Student: How does a small helical binder grip a surface crowded with arginine and lysine, with a few greasy side chains in between?

Tutor: That is the problem posed by ribosomal protein L35Ae from Conexivisphaera calida. The site spans strands and loops, and its charged groups give up water on binding, so they need suitable partners. Every structure and binding effect we discuss is a computational call on a modelled interface, with nothing measured.

Student: The target sequence is: MGPSMRAIIVGYRRGPGKIYQDVALVRVLSWDRSTDLRGWNVVAVDAKGNRYEGIVIRRHGNGDVVRVRFKPNLPGQMIGHPVDMQPGPNMKAN

The starting binder, a two-helix design of 64 residues, is: MSEEERRERLEELLEDLGDILDMMGILINEMQQPEVPEKRKRRTRDIIIDMVKEFVRDLREVLA

Folding the sequences together gives this model.
């Protein structure tokens, strides 16, 4: 598989009158933004070892933040925690 | 709701539609690769269905 990337959960997507509890905002560390991350897997593991998986939807804004859909929802206590990102199944690094 | 609030909600719904379209692109790519497990393809599809249902519900609330 291609290289993994490290990231940090920074919050949930919000809009006027709505919090998207199933969409986390994830800041990707050391991302040069030339790599298209859509469809990548995101794995979060809590202190008890529970594993949560998400799929990158697309960029959020113009910085290093992406929208990640978790099903089931990521618990709020995961905000601020590091996560690992990897290419999706059978996606090639190049 | 105020006119400004309605406009902001509609702009956010356009962003939601963009998210749905990007997820559809992800599914199309997965469907073209036979090595992608069927379980993953179904998961991607089910997520899109949920997103569309939420979008329609939110749009009806704005139009009400």
């Amino acid at each position: 598989m291609g290289p993994s990337m490290r990231a940090i959960i920074v919050g949930y997507r919000r809009g006027p009158g709505k919090i998207y509890q199933d969409v986390a905002l994830v800041r990707v560390l050391s991302w040069d933004r030339s790599t298209d991350l859509r469809g990548w897997n995101v794995v979060a593991v809590d202190a008890k070892g529970n594993r949560y998986e998400g799929i990158v939807i697309r960029r959020h804004g113009n910085g290093d933040v992406v929208r990640v859909r978790f099903k089931p929802n990521l618990p709020g206590q995961m905000i601020g925690h590091p996560v690992d990102m990897q290419p999706g199944p059978n996606m090639k690094a190049n | 709701m105020s006119e400004e609030e309605r406009r902001e909600r509609l702009e956010e719904l356009l962003e939601d539609l963009g998210d749905i379209l990007d997820m559809m692109g992800i599914l199309i790519n997965e469907m073209q690769q036979p090595e992608v497990p069927e379980k993953r393809k179904r998961r991607t599809r089910d997520i899109i269905i949920d997103m569309v249902k939420e979008f329609v519900r939110d749009l009806r609330e704005v139009l009400a």

With that as the parent sequence, is Ile28Ala expected to raise or reduce affinity?

Tutor: It is expected to do neither. Binder position 28, in the first helix, has no steady contact with the target as isoleucine or alanine, so trimming it removes no direct grip. Elsewhere, binder Met51 gains contact with target Arg69, while binder Glu8 leaves target Pro16. The parent sequence stays.

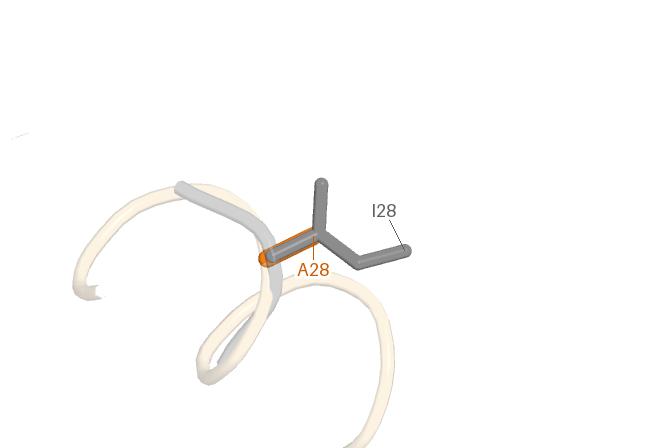
Ile28Ala, with no target residue near enough to draw; close-ups show the old side chain in gray, the new in orange and target residues in blue. These views use one predicted model apiece and draw its polar contacts as dashes; the discussion ignores those that don't recur across predictions.

Student: What does Glu54Gly do to the strength of the complex?

Tutor: Nothing notable, in the prediction. Binder Glu54, in the second helix, lies near the like charge of target Asp22, and glycine makes no lasting contact. Relief from repulsion may be offset by glycine's poor fit to a helix. The change is not kept.

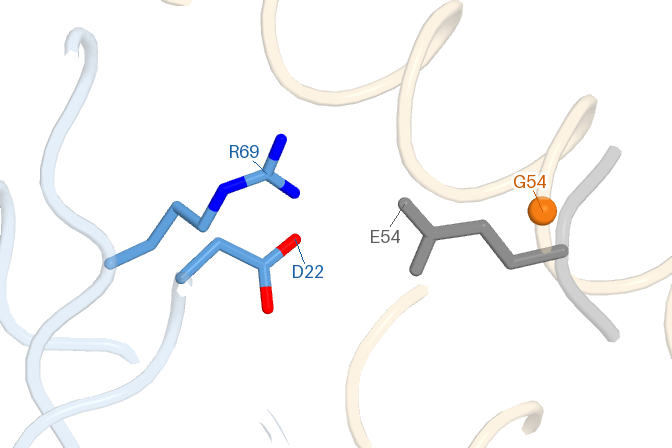
Glu54Gly with target Asp22 and Arg69.

Student: Is binding lower or higher after Asp50Asn?

Tutor: It is predicted to be lower. Binder Asp50, in the second helix, forms a salt bridge with target Lys71. Asparagine is similar in size but neutral, and the model cannot place this variant reliably. I infer that the charge itself matters, so Asp50 stays.

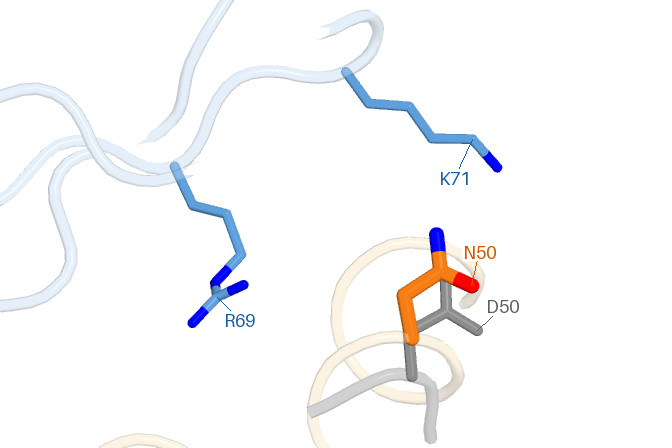
Asp50Asn with target Arg69 and Lys71.

Student: If we make Val36Ser, Arg40Trp and Ile47Trp together, do we lose affinity?

Tutor: Yes, predicted affinity falls steeply, and the variant is dropped. In the parent sequence, Val36 in the binder's loop rests against target Asn90. In the second helix, Arg40 hydrogen-bonds to target Asn41 and the Gly39 backbone and lies against Ile55 and Pro89, while binder Ile47 touches target Arg69. The variant has no dependable bound structure. Tryptophans could crowd this face and would struggle to replace arginine's hydrogen bonds, but we cannot single out a culprit.

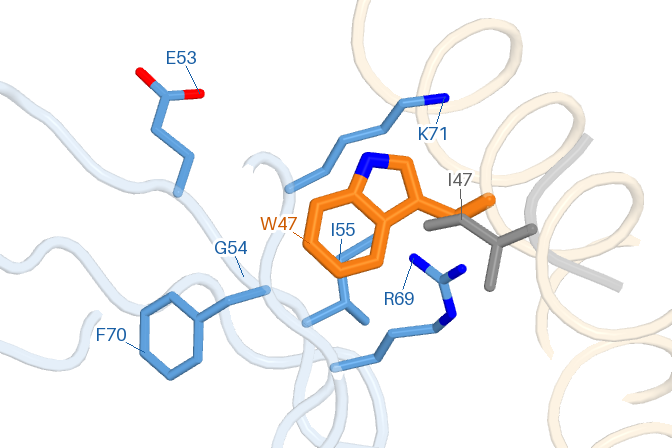
Ile47Trp with target residues including Ile55, Arg69 and Lys71.

Student: Tell me plainly whether Glu8Arg, Asp46Glu and Asp58Gly together help or harm binding.

Tutor: They are predicted to harm it. Binder Glu8, in the first helix, lies against target Pro16. In the second helix, Asp46 only grazes target Lys71, and Asp58 pairs with target Lys18. The variant's placement is uncertain. It gives up that salt bridge and becomes less negative against a positive surface, though the separate effects are unresolved. None is kept.

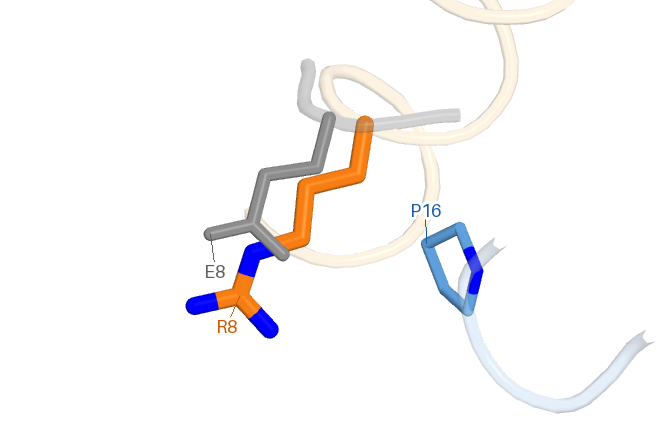
Glu8Arg with target Pro16.

Student: Is the combination of Gly18His, Arg40Gln and Asp58Ser expected to enhance or reduce affinity?

Tutor: It is expected to reduce it, so the parent sequence stands. Binder Gly18, in the first helix, just brushes target Arg58, and histidine adds bulk there. Glutamine may be too short for Arg40's bonds to target Gly39 and Asn41, and serine cannot form Asp58's salt bridge to target Lys18. With no trustworthy arrangement to inspect, any of these could be responsible.

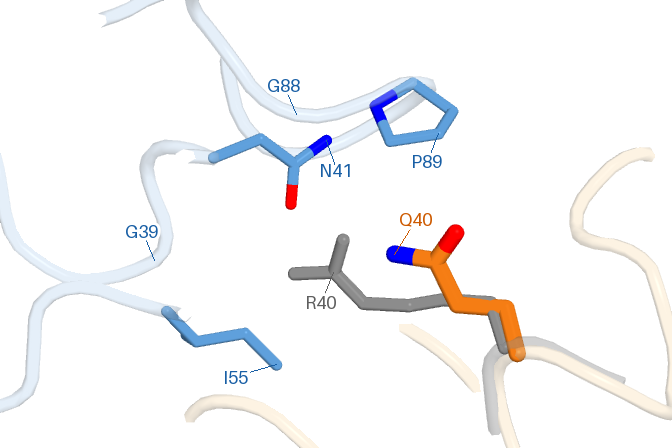
Arg40Gln with target residues including Gly39, Asn41, Ile55 and Pro89.

Student: What does Thr44Asn do to the strength of the complex?

Tutor: It weakens the modelled complex. Binder Thr44, in the second helix, lightly touches target Ile55, and the asparagine variant settles into no clear position. Swapping a methyl-bearing side chain for a polar amide probably suits that greasy neighbour poorly. Threonine is retained.

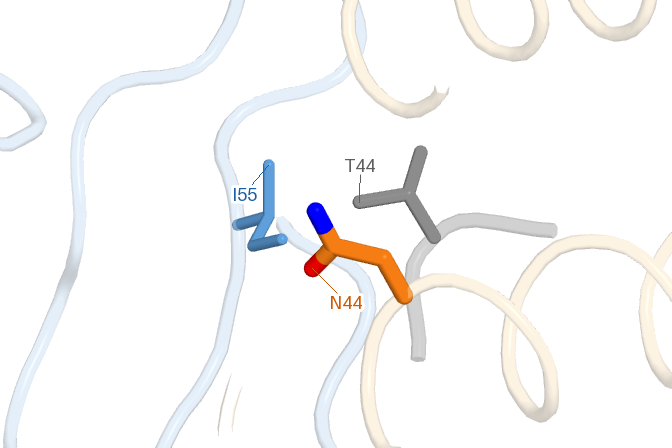
Thr44Asn with target Ile55.

Student: Is binding lower or higher after Glu35Pro?

Tutor: Higher, by the prediction. Glu35, in the binder's loop, lies against target Asn90, whereas proline makes no steady contact, so the contacts do not explain the gain. Proline restricts the backbone and might steady the loop. This variant becomes the parent sequence.

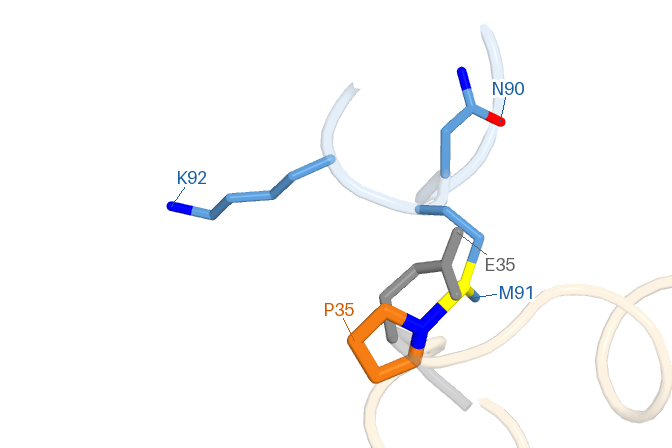
Glu35Pro with target Asn90, Met91 and Lys92.

Student: If we make Ile26Gln, do we lose affinity?

Tutor: Yes, the predicted loss is large. Binder Ile26, in the first helix, sits against target Arg38 and Gly39. With glutamine, no convincing complex emerges. Perhaps it gives up isoleucine's snug contact without reaching a compensating partner. We do not keep it.

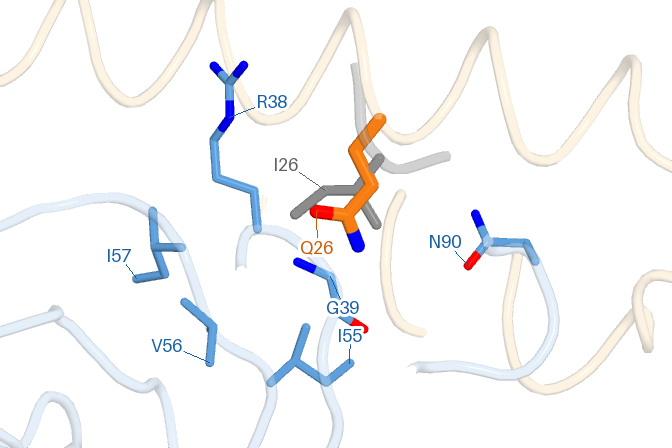
Ile26Gln with target residues including Arg38, Gly39 and Ile57.

Student: Tell me plainly whether Arg9Glu helps or harms binding.

Tutor: It harms predicted binding badly. Binder Arg9, in the first helix, makes only glancing contact with target Pro16, and the glutamate variant cannot be placed with confidence. So light a contact does not account for the drop. Arg9 might support its own acid-rich helix, but that is a guess. It stays.

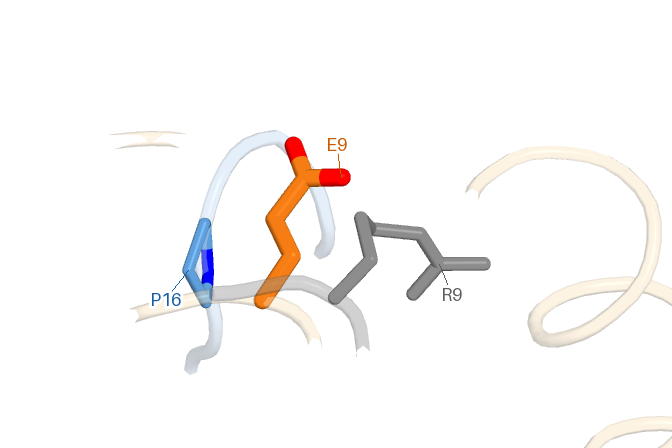
Arg9Glu with target Pro16.

Student: Is Glu8Arg on its own expected to enhance or reduce affinity?

Tutor: It is expected to reduce it. Both the old and new side chains only skim target Pro16, and binder Met51 even gains contact with target Arg69. The contacts offer little explanation, although a less favourable overall charge is plausible. The change is unhelpful even without its earlier companions, and Glu8 remains.

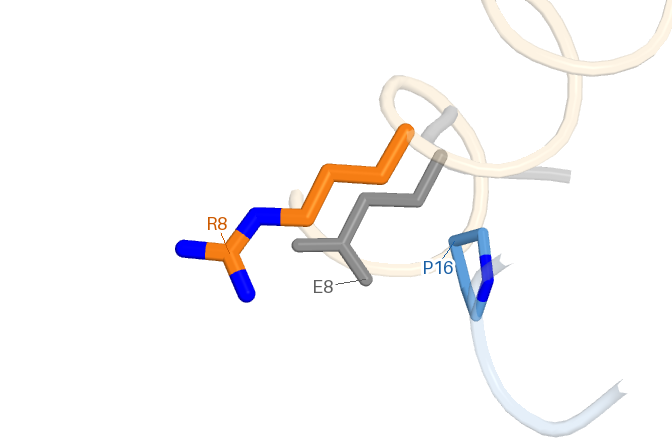
Glu8Arg with target Pro16.

Student: What do Glu12Ala, Asp19Arg and Pro35Arg together do to the strength of the complex?

Tutor: They greatly weaken it in the model. In the binder's first helix, Glu12 forms a salt bridge with target Arg13 and a hydrogen bond with Tyr20. Binder Asp19 pairs with target Arg13, Arg58 and Arg67, while binder Pro35 has no steady partner. The variant lacks a reliable bound structure. Removing acids and pointing an arginine into that cluster probably replaces attraction with repulsion, though no change is isolated. All are discarded.

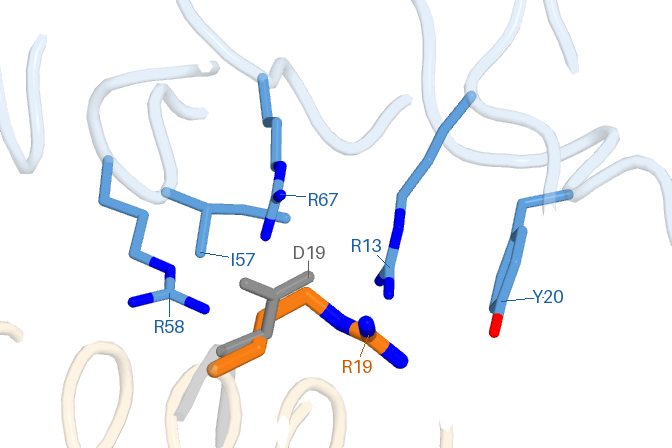
Asp19Arg, laid onto the parent sequence's pose, with target Arg13, Tyr20, Ile57, Arg58 and Arg67.

Student: Is binding lower or higher after Glu15Tyr?

Tutor: It is predicted to be much lower. Binder Glu15, in the first helix, forms salt bridges with target Arg58 and Arg67, plus a backbone hydrogen bond with Arg58. Tyrosine hardly reaches Arg58, and binder Glu12 and Asp16 also lose their hydrogen bonds to target Tyr20. The second helix gains contacts with target Ile55, Arg69 and Lys71, but these apparently cannot replace the charge pairing. Glu15 stays.

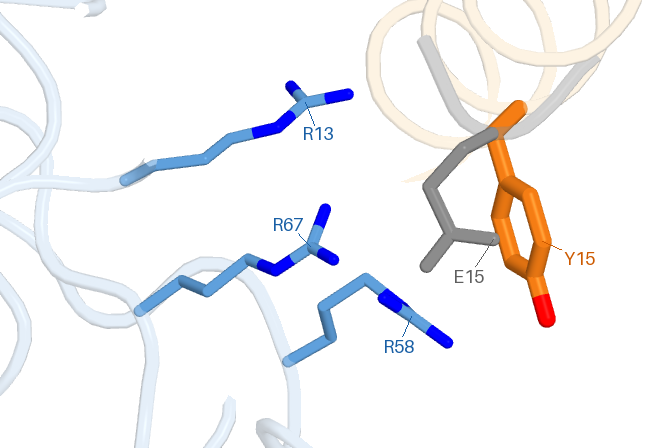
Glu15Tyr with target Arg13, Arg58 and Arg67.

Student: If we make Ile26Arg, do we lose affinity?

Tutor: No, we gain a great deal of predicted affinity. Where isoleucine touches target Arg38 and Gly39, arginine keeps only the Gly39 contact. Further along the helix, binder Asp16 gains a salt bridge with target Arg67, binder Asp19 settles against target Arg58, and binder Arg9 against target Pro16. Binder Glu12 loses its hold on target Pro16 and its hydrogen bond to Tyr20, and binder Glu15 loses its backbone hydrogen bond.

The local contact alone does not explain the gain. Arginine's long chain may let the helix seat differently, in a way glutamine cannot. This is the new parent sequence.

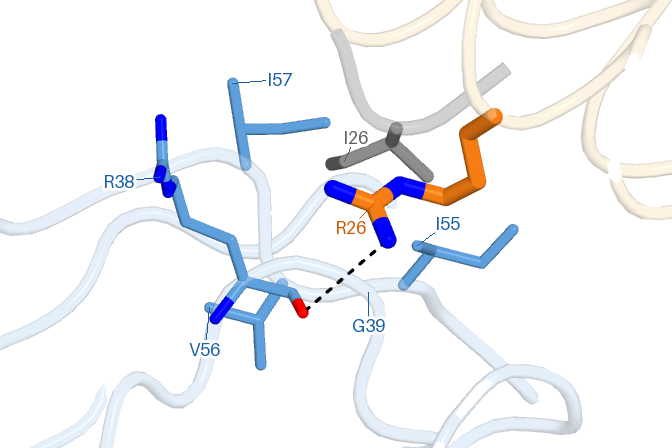
Ile26Arg with target residues including Arg38, Gly39 and Ile57.

Student: Tell me plainly whether Ile28Ala, Pro35Glu and Thr44Val together help or harm binding.

Tutor: They are predicted to help, and all are carried forward. Binder positions 28 and 35 have no steady target contact before or after. Val44 rests against target Ile55, which threonine only grazes. Binder Arg26 now touches target Met91, while nearing the like charge of Arg38, and binder Asn29 hydrogen-bonds to the target Asn90 backbone. Binder Met23 and Arg40 lose contact with target Ile55, and binder Gln33 loses a hydrogen bond to target Asn90.

Replacing threonine's hydroxyl with a methyl suits a greasy neighbour and fits the asparagine result, but valine cannot take sole credit. Proline at 35 is evidently dispensable in this combination.

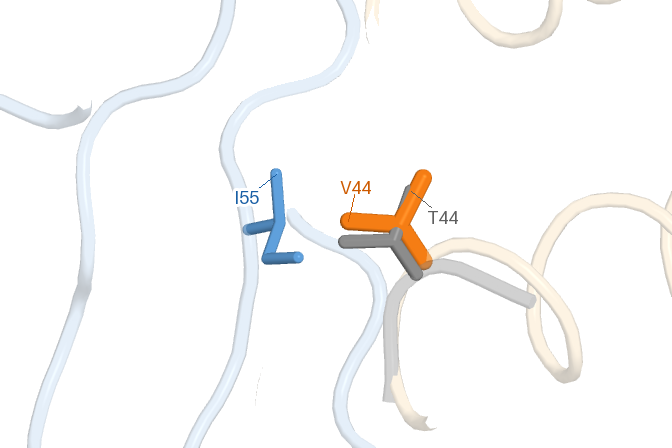
Thr44Val with target Ile55.

Student: Is Arg26His expected to enhance or reduce affinity?

Tutor: It is expected to reduce it sharply. In the current parent sequence, Arg26 hydrogen-bonds to the backbone of target Arg38 and lies along Arg38, Gly39 and Met91. Histidine yields no reliable placement. Its shorter, mostly neutral ring probably cannot combine that reach and packing, which may be glutamine's difficulty too. Arg26 stays.

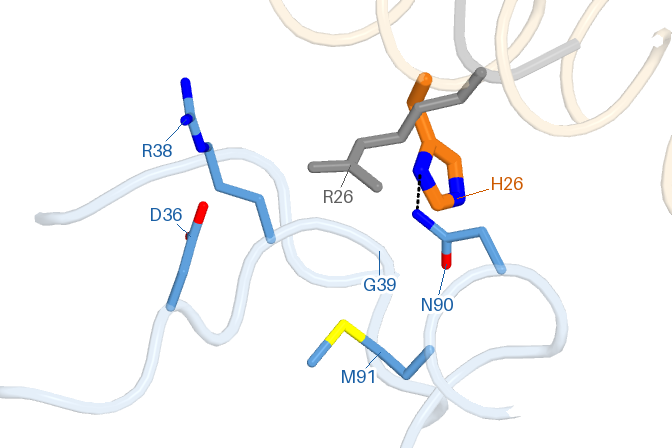
Arg26His with target residues including Arg38, Gly39 and Met91.

Student: What does Asp16Lys do to the strength of the complex?

Tutor: It severely weakens the predicted complex. Binder Asp16, in the first helix, forms salt bridges with target Arg13 and Arg67. The lysine variant has no well-defined bound position, most likely because a positive charge now faces those arginines. We keep the aspartate.

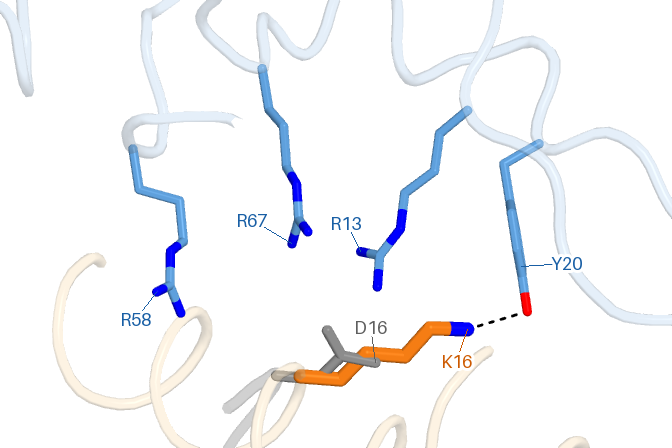
Asp16Lys with target Arg13, Tyr20, Arg58 and Arg67.

Student: Which design comes out best overall?

Tutor: The one carrying Ile26Arg, Ile28Ala and Thr44Val, with position 35 back to glutamate. It is predicted to bind far better than the start, with a confidently modelled interface.

Its sequence is: MSEEERRERLEELLEDLGDILDMMGRLANEMQQPEVPEKRKRRVRDIIIDMVKEFVRDLREVLA

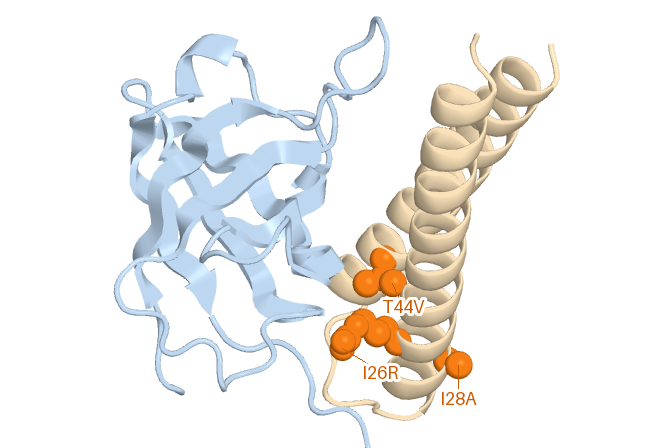
The final complex, with the target pale blue, the binder pale orange and side chains that differ from the start as orange spheres.

Student: So what does this target want from a binder?

Tutor: The predictions favor acids facing its positive side chains: binder Glu15, Asp16 and Asp19 at the cluster of target Arg13, Arg58 and Arg67, and binder Asp50 at target Lys71. Single changes support positions 15, 16 and 50. The case for Asp19, and for binder Asp58 at target Lys18, rests on contacts and combined changes.

They also favor nonpolar side chains over target Ile55 and Ile57, supplied by binder Met23, Val44, Ile47 and Met51, though none of these is shown alone to improve predicted binding. Near target Gly39 they favor long hydrogen-bond donors: clearly arginine at binder position 26, and probably at 40.

They argue against removing or reversing the key acidic charges, against glutamine or histidine at binder position 26, and against asparagine at 44. Binder Glu8 and Arg9 are also best kept despite their light contacts. Even on this positive surface, the predictions favor matching each side chain to its local partners over simply adding negative charge.